User: The target is a DUF2520 domain-containing protein from Bacillota, possibly just one domain of it: TRVGVQQRPMCIRASAASVVSSNLVLGLINTSVTYLIQCGFTEKMAIEALYPLIEFNIRNIKEKGIIESLTGPVERCDISTIKGHCEVLSDEDRALYMLLSKNVLEIAMLKNINRDYSELEKYLGES

The starting binder is a nanobody, numbered sequentially along its chain: EVQLQASGGGFVQPGGSLRLSCAASGATSDGYIGGWFRQAPGKEREFVSAIIYYGEPKHYYADSVKGRFTISRDNSKNTVYLQMNSLRAEDTATYYCAWGSIPDSGGLFRYWGQGTQVTVSS

Predicted starting complex, target first:
């Protein structure tokens, strides 16, 4: 199209969306595999153990959407579990975990409109 | 809601054998992974073995126990077993079983048993 400059932000956003939902997910999976290897798994074993969780999550997103697919400690407002994870993560992995958890919290608030997330929101904001 | 009871530990001489059991109560047939970890005093808990029951079952072992330990599962009893042969002093530890199910993504090994002591000594 002749208006490439005006449509560049939209094409760039689509490109970024594709990378976030595919390539950067591999980064998260690689981090998960790394921690399982530290627990004694081989890489092959770690991938085999994680695959059912990943597959089920992706299938759920397609079938019932992002909001209704959310589970886990942020959704449950399980602050003690989140603190435990933060204690074993490296500084860089913890920073990423906390930023992504803030994003996930926005989804949790849409899912559970009557649940009080204020304590978790404060905890995630402090780091 | 799922409770795990680990049993079968005890005292054994080097070269001996023990069979650990991990019985799940309150569980349905939806468990997809069962495993064993161990912790010696002053050490971190370490992976021993896992069985992944998603499609065809797959069996995994830490390098330190390959060829000596065999993990198995009896779905009719919701029980995971660890057959430990050719035991060595370094296998002395508290053995913990762990269990994970789908769809709850609360963790690969969300449920843990209390542990059973294995002591290998002359």
């Amino acid at each position: 199209t002749r208006v490439g400059v005006q449509q560049r932000p939209m094409c760039i956003r689509a490109s970024a969306a594709s990378v976030v939902s595919s390539n950067l997910v591999l980064g998260l999976i690689n981090t998960s595999v790394t921690y399982l290897i530290q627990c004694g798994f081989t890489e092959k074993m770690a991938i085999e153990a994680l695959y059912p969780l990943i597959e089920f999550n992706i299938r759920n997103i397609k079938e019932k959407g992002i909001i209704e697919s959310l589970t886990g400690p942020v959704e449950r407002c399980d602050i003690s579990t989140i603190k435990g994870h933060c204690e074993v993560l490296s500084d860089e992995d913890r920073a990423l975990y906390m930023l992504l958890s803030k994003n996930v919290l926005e989804i949790a608030m849409l899912k559970n409109i009557n649940r009080d997330y204020s304590e978790l929101e404060k905890y995630l904001g402090e780091s | 809601e799922v409770q795990l009871q680990a049993s079968g530990g005890g005292f054994v001489q080097p070269g001996g054998s023990l069979r650990l059991s991990c019985a799940a109560s309150g569980a349905t047939s939806d468990g997809y992974i069962g495993g064993w970890f161990r912790q010696a005093p002053g050490k971190e808990r370490e992976f021993v073995s896992a069985i992944i029951y998603y499609g065809e079952p797959k069996h995994y072992y830490a390098d330190s126990v390959k060829g000596r330990f065999t993990i198995s599962r009896d779905n009719s009893k919701n029980t995971v077993y660890l057959q430990m042969n050719s035991l060595r002093a370094e296998d002395t530890a508290t053995y913990y079983c762990a269990w994970g199910s789908i769809p709850d993504s609360g963790g690969l090994f969300r449920y843990w048993g209390q542990g059973t002591q294995v002591t290998v000594s002359s």

Expert: All structures and binding effects here are computed predictions, with no experiment behind them.

User: What does Ile33→Val do in the binder's CDR1?

Expert: The modelled interaction stays about the same. Ile33 only grazes the target's Ala49, and the shorter valine makes no lasting contact, so there seems little to lose here. The starting sequence remains the working design.

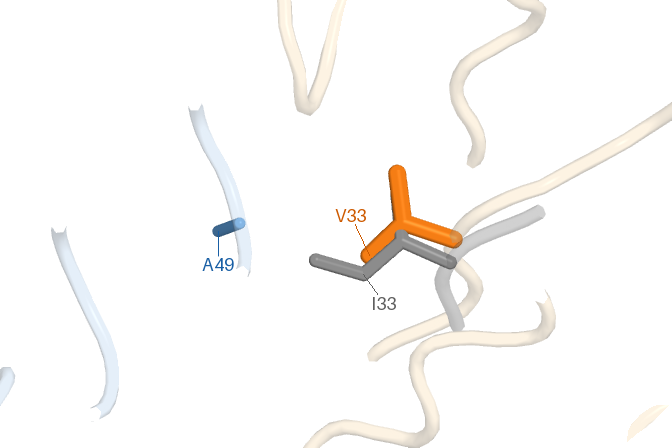
Ile33→Val beside the target's Ala49, with the old side chain gray, the new one orange and target residues blue. These views use one predicted model apiece and draw its polar contacts as dashes; the text follows the consensus of the predictions, so the two can differ.

User: And next door, Tyr32→Thr?

Expert: The modelled interaction gets weaker. Tyr32 hydrogen-bonds to the backbone of the target's Ala49 and rests against Pro52 and Leu53. Threonine also has a hydroxyl, but is probably too short to reach this helical surface, and holds none of those contacts. Tyr32 stays.

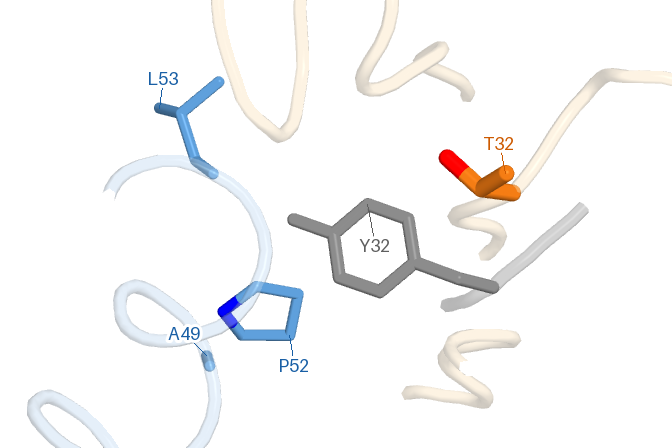
Tyr32→Thr with the target's Ala49, Pro52 and Leu53.

User: What about Ile33→Val + Ile52→Thr + Leu108→Trp?

Expert: This mutant is predicted to interact far more weakly, and its placement is too uncertain to read new contacts. In the working design, Ile52 in CDR2 lies against the target's Glu48 and Ala49, while Leu108 in CDR3 meets Leu36, Phe41 and Ala49. Since Val33 alone is neutral, suspicion falls on threonine's polarity, tryptophan's bulk or both. None is kept.

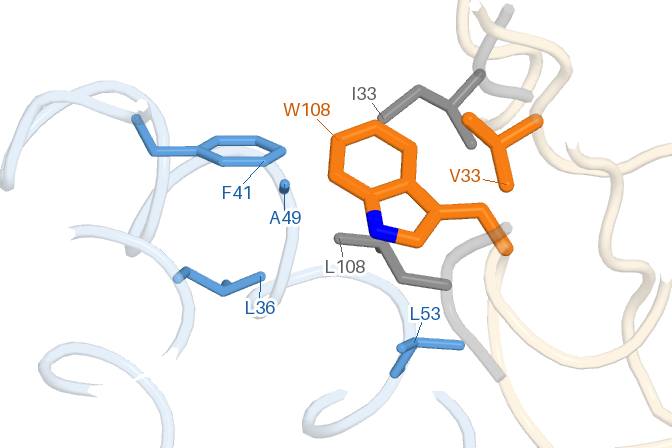
Leu108→Trp and Ile33→Val with the target's Leu36, Phe41, Ala49 and Leu53.

User: How does Pro103→Asp in CDR3 fare?

Expert: It strengthens the modelled interaction and becomes the working design. Proline just brushes the target's Phe56, whereas aspartate sits against the ring. The binder's Leu108 also trades contact with Phe41 for Leu50. An aromatic ring offers no charge to pair with, so the gain may come from freeing the loop of proline's backbone constraint.

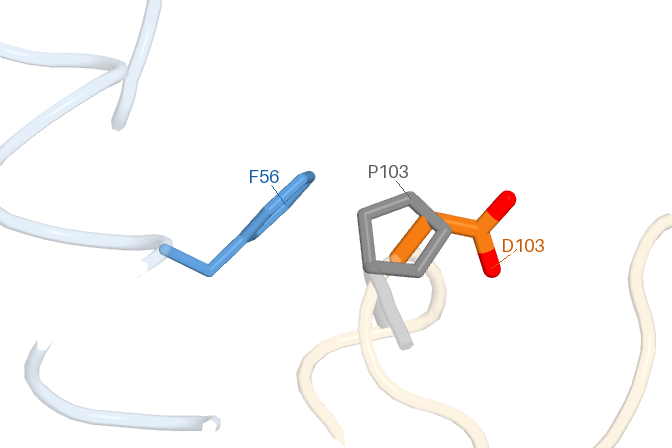
Pro103→Asp beside the target's Phe56.

User: Further along that loop, Asp104→Val + Ser105→Ala + Arg110→Ser?

Expert: Together they weaken the modelled interaction and are left behind. Ser105 hydrogen-bonds to the target's Thr71 and the backbone of Gly72; alanine, lacking the hydroxyl, merely leans on Thr71. Asp104's faint contact with the target's Arg76 disappears, as does Arg110's packing against it. Stripping this polar patch plausibly costs binding in the model, but no edit is isolated.

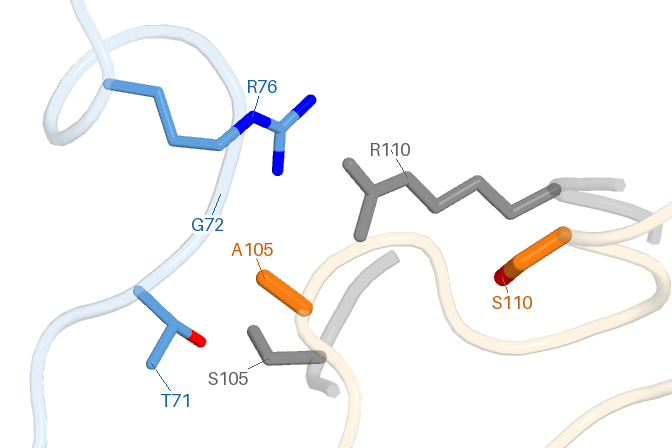
Ser105→Ala and Arg110→Ser with the target's Thr71, Gly72 and Arg76.

User: What happens with Ile102→Tyr + Asp103→Lys + Ser105→Asp?

Expert: The modelled interaction gets stronger, and all three enter the working design. Tyr102 keeps isoleucine's contacts with the target's Pro52 and Phe56 and adds Leu53, which the binder's Tyr32 gives up. Lys103 still lies against Phe56 despite the reversed charge. Asp105 exchanges the Thr71 hydrogen bond for packing, keeps the bond to Gly72 and forms a salt bridge with Arg76, though it also nears the negative Glu75. Both the broader ring and the charge pair could contribute.

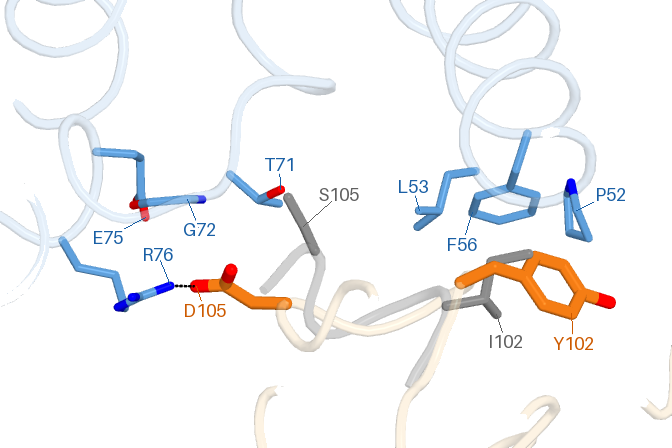
Ser105→Asp and Ile102→Tyr with the target's Pro52, Leu53, Phe56, Thr71, Gly72, Glu75 and Arg76.

User: And the conservative edit Arg110→Lys?

Expert: A weaker modelled interaction results, so arginine stays. Arg110 sits near the target's Arg76, a pairing of like charges, while lysine makes no steady contact. These contacts don't explain the loss. Arginines can stack their flat guanidinium groups, which lysine cannot do, but that is only a possibility here.

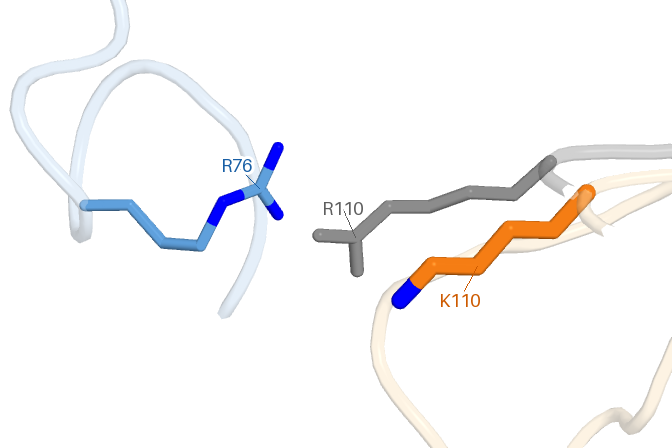
Arg110→Lys near the target's Arg76.

User: What about Gly31→Tyr + Glu56→Gly, in the binder's CDR1 and CDR2?

Expert: The pair makes the modelled interaction weaker and is not adopted. Neither position engages the target consistently, before or after, so the contacts offer no explanation. Removing one glycine and adding another might alter the loops' shapes.

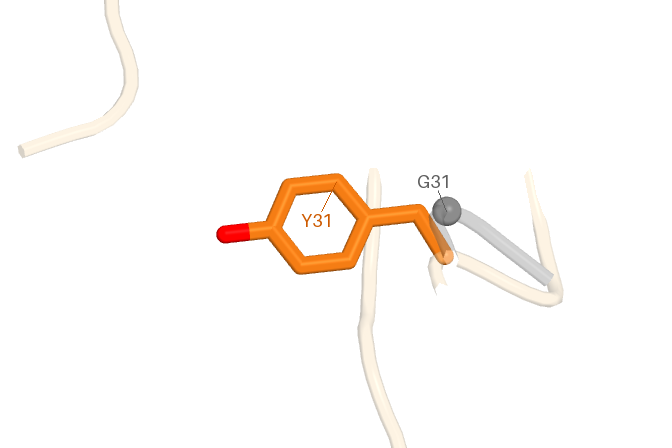
Gly31→Tyr, with no target residue close enough to be drawn.

User: How does Tyr32→Leu + Ser101→Gly + Tyr102→Phe compare?

Expert: Its modelled interaction is much weaker. Leu32 touches the target's Pro52 and Phe56 but cannot make tyrosine's hydrogen bond to the Ala49 backbone. Phe102 loses its hold on Pro52, Leu53 and Phe56, while position 101 skims Leu53 either way. The binder's Asp105 also leaves Thr71 and Gly72. This suggests CDR3 shifts, whether through the missing hydroxyls or glycine's flexibility. The working design is unchanged.

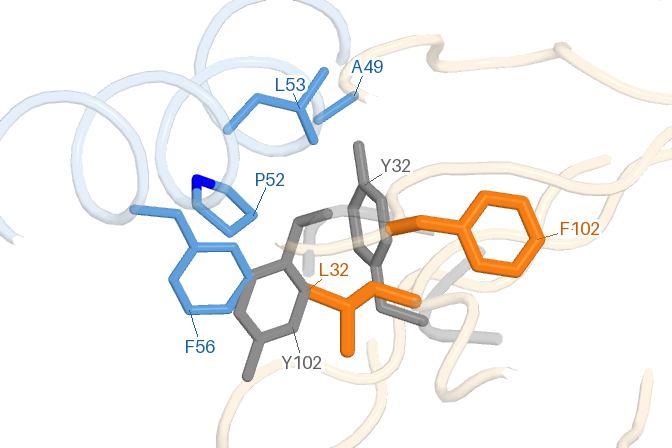
Tyr32→Leu and Tyr102→Phe with the target's Ala49, Pro52, Leu53 and Phe56.

User: And Tyr102→Thr + Asp105→Asn?

Expert: The modelled interaction weakens sharply, and neither edit is retained. The smaller Thr102 reaches the target's Pro52 and Phe56 but not Leu53, which the binder's Leu108 loses too. Neutral Asn105 gives up the Arg76 salt bridge and Gly72 hydrogen bond, leaving only glancing contacts. Reduced packing and lost charge pairing may both matter.

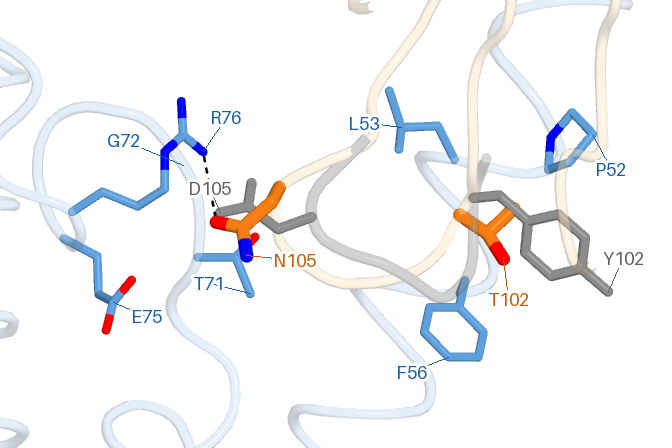
Asp105→Asn and Tyr102→Thr with the target's Pro52, Leu53, Phe56, Thr71, Gly72, Glu75 and Arg76.

User: Back in CDR2, what does Ile52→Phe do?

Expert: It weakens the modelled interaction. Phenylalanine meets the target's Glu48 and Ala49 just as isoleucine does, but its neighbors adjust: the binder's Lys58 stops packing against Glu48, and Tyr60 gains a hydrogen bond to it. The ring may crowd this spot without reaching any new partner. Ile52 stays.

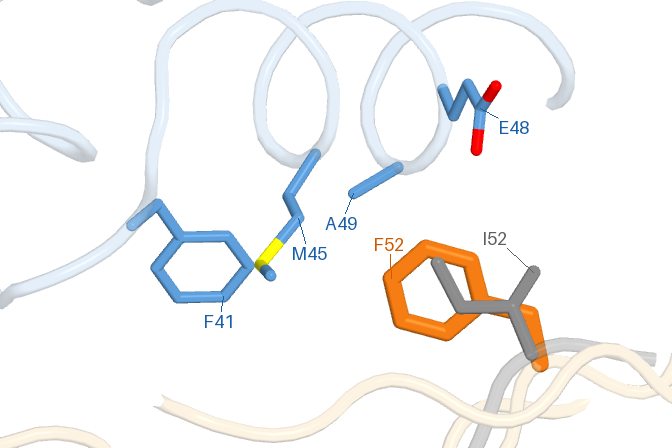
Ile52→Phe with the target's Phe41, Met45, Glu48 and Ala49.

User: What about Tyr102→Trp?

Expert: The modelled interaction comes out weaker, so tyrosine remains. Tryptophan covers the same target residues, Pro52, Leu53 and Phe56. Around it, the binder's Tyr32 loses its Ala49 hydrogen bond and Pro52 contact, and Ile52 leaves Glu48, though Tyr60 bonds to that glutamate. The larger ring seems to displace neighbors without making up for it.

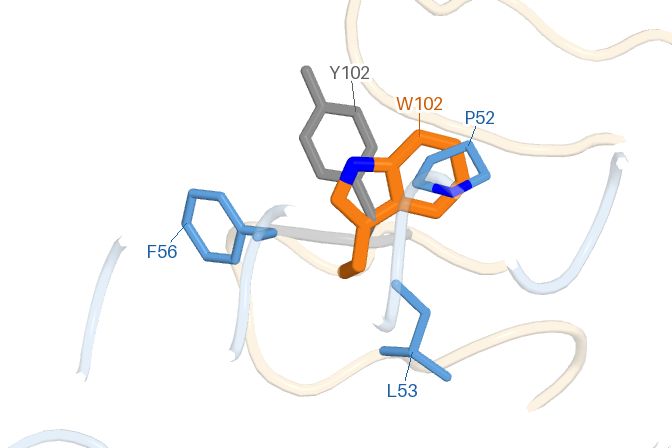
Tyr102→Trp with the target's Pro52, Leu53 and Phe56.

User: And Leu108→Asp?

Expert: The predicted interaction is far weaker, with no reliable placement on the target. Leu108 nestles among the target's Leu36, Ala49 and Leu53, a nonpolar patch where a carboxylate would probably shed water without finding a partner. Leucine is kept.

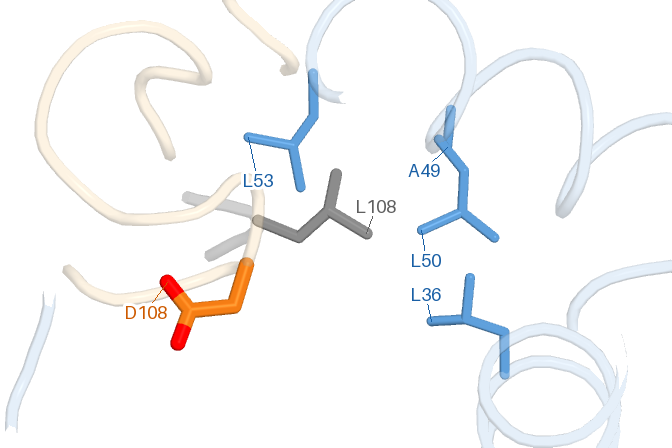
Leu108→Asp with the target's Leu36, Ala49, Leu50 and Leu53.

User: What comes of Gly31→Tyr + Gly34→Met in CDR1?

Expert: A stronger modelled interaction, making this the working design. Unlike glycine, Tyr31 reaches the target's Phe56, and the binder's Tyr54 joins it there. Tyr102 takes over the hydrogen bond to the Ala49 backbone from Tyr32, which also leaves Pro52, while Ile52 leaves Glu48. Position 34 has no steady target contact either way, so methionine may act by reshaping the loops. Tyr31 makes no such contact when paired with Glu56→Gly, so it cannot take the credit alone.

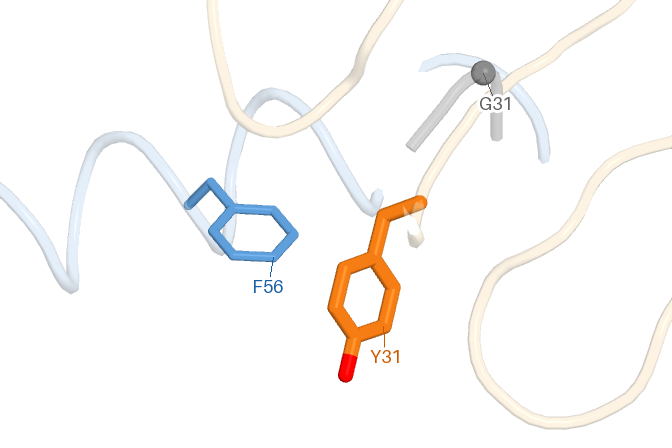
Gly31→Tyr beside the target's Phe56, with the old binder laid onto the new pose.

User: How about Ser101→Gly + Tyr102→Glu?

Expert: With these, the modelled interaction gets weaker, and both are dropped. Glu102 keeps just a trace of contact with the target's Leu53, losing the Ala49 bond and the packing on Pro52 and Phe56. Gly101 loses serine's slight touch on Leu53. The binder's Tyr32 returns to Ala49 and Pro52 and bonds to the Leu53 backbone, but Tyr31 leaves Phe56. A charged side chain seems a poor substitute for a ring on this nonpolar surface.

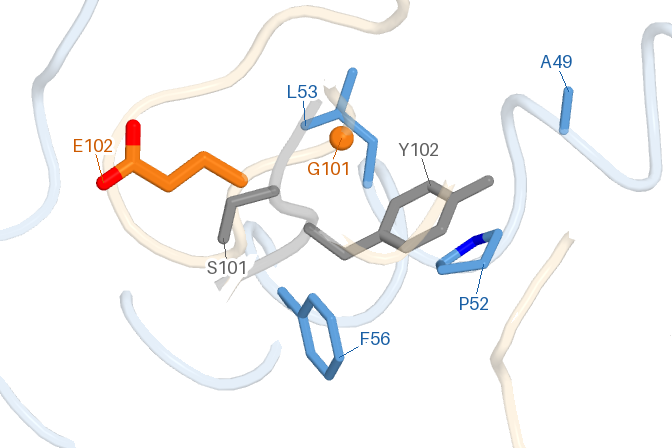
Tyr102→Glu and Ser101→Gly with the target's Ala49, Pro52, Leu53 and Phe56.

User: And Tyr102→Glu + Asp104→Asn + Gly106→Ser?

Expert: Here the modelled interaction is much weaker, so the working design stands. Of tyrosine's target partners, Glu102 retains only Phe56. The binder's Tyr31 and Tyr54 both leave that ring, although Tyr32 and Ile52 recover earlier contacts. Positions 104 and 106 make no lasting target contact before or after, so any part they play is probably through loop shape.

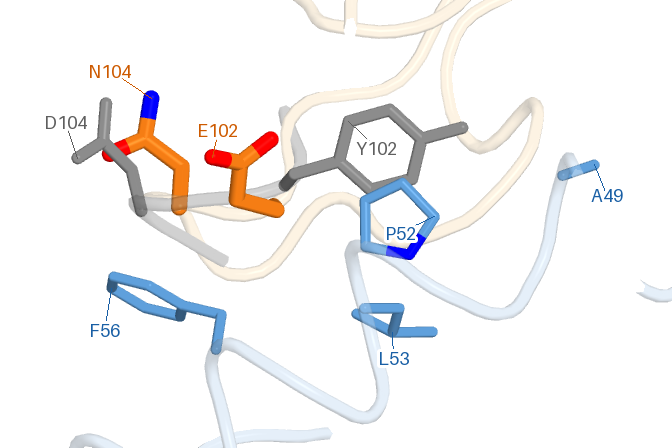
Tyr102→Glu and Asp104→Asn with the target's Ala49, Pro52, Leu53 and Phe56.

User: Which design is best overall?

Expert: The one carrying Gly31→Tyr + Gly34→Met + Ile102→Tyr + Pro103→Lys + Ser105→Asp. Its modelled interaction is far stronger than the starting design's, and its interface is confidently predicted.

Its sequence is: EVQLQASGGGFVQPGGSLRLSCAASGATSDYYIMGWFRQAPGKEREFVSAIIYYGEPKHYYADSVKGRFTISRDNSKNTVYLQMNSLRAEDTATYYCAWGSYKDDGGLFRYWGQGTQVTVSS

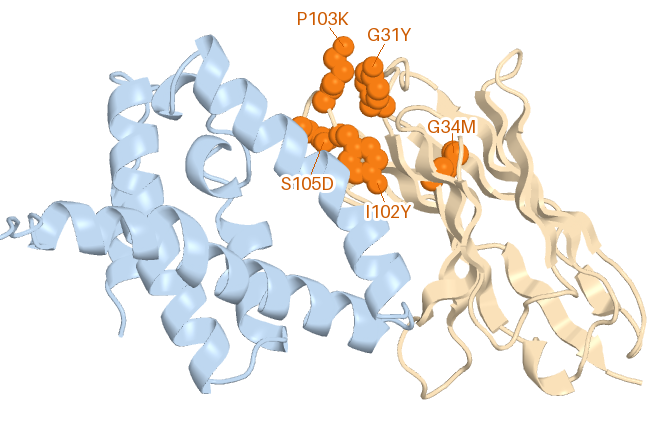
The whole final complex, with the target pale blue, the binder pale orange and side chains that differ from the start as orange spheres.

User: What does this target want from a binder?

Expert: The predictions favor nonpolar and aromatic cover for the target's helical surface from Ala49 to Phe56. The binder's Tyr102 spans Pro52, Leu53 and Phe56 and hydrogen-bonds to the Ala49 backbone, with Tyr31, Tyr54 and Lys103 also gathered around Phe56. Medium-sized aliphatic side chains suit positions 108 and 52: leucine against the target's Leu36, Ala49, Leu50 and Leu53, and isoleucine against Ala49. The binder's Phe37, Phe47 and Phe109 meet the target's Phe41, while Phe47 and Tyr60 cover Met45.

Polar partners complete the site, with the binder's Lys58 pairing with Glu48 and Tyr54 bonding to Glu55. Arginine is favored at 110, beside the target's Arg76. Asp105 and Tyr32 are worth retaining, since replacements fare worse in earlier designs, though neither has a steady contact in the final model.

The predictions argue against charge at 108, extra bulk at 52 or 102, and shortening Tyr32. Small or acidic residues at 102 and removing the charge at 105 also look unfavorable, though that evidence comes only from combined edits.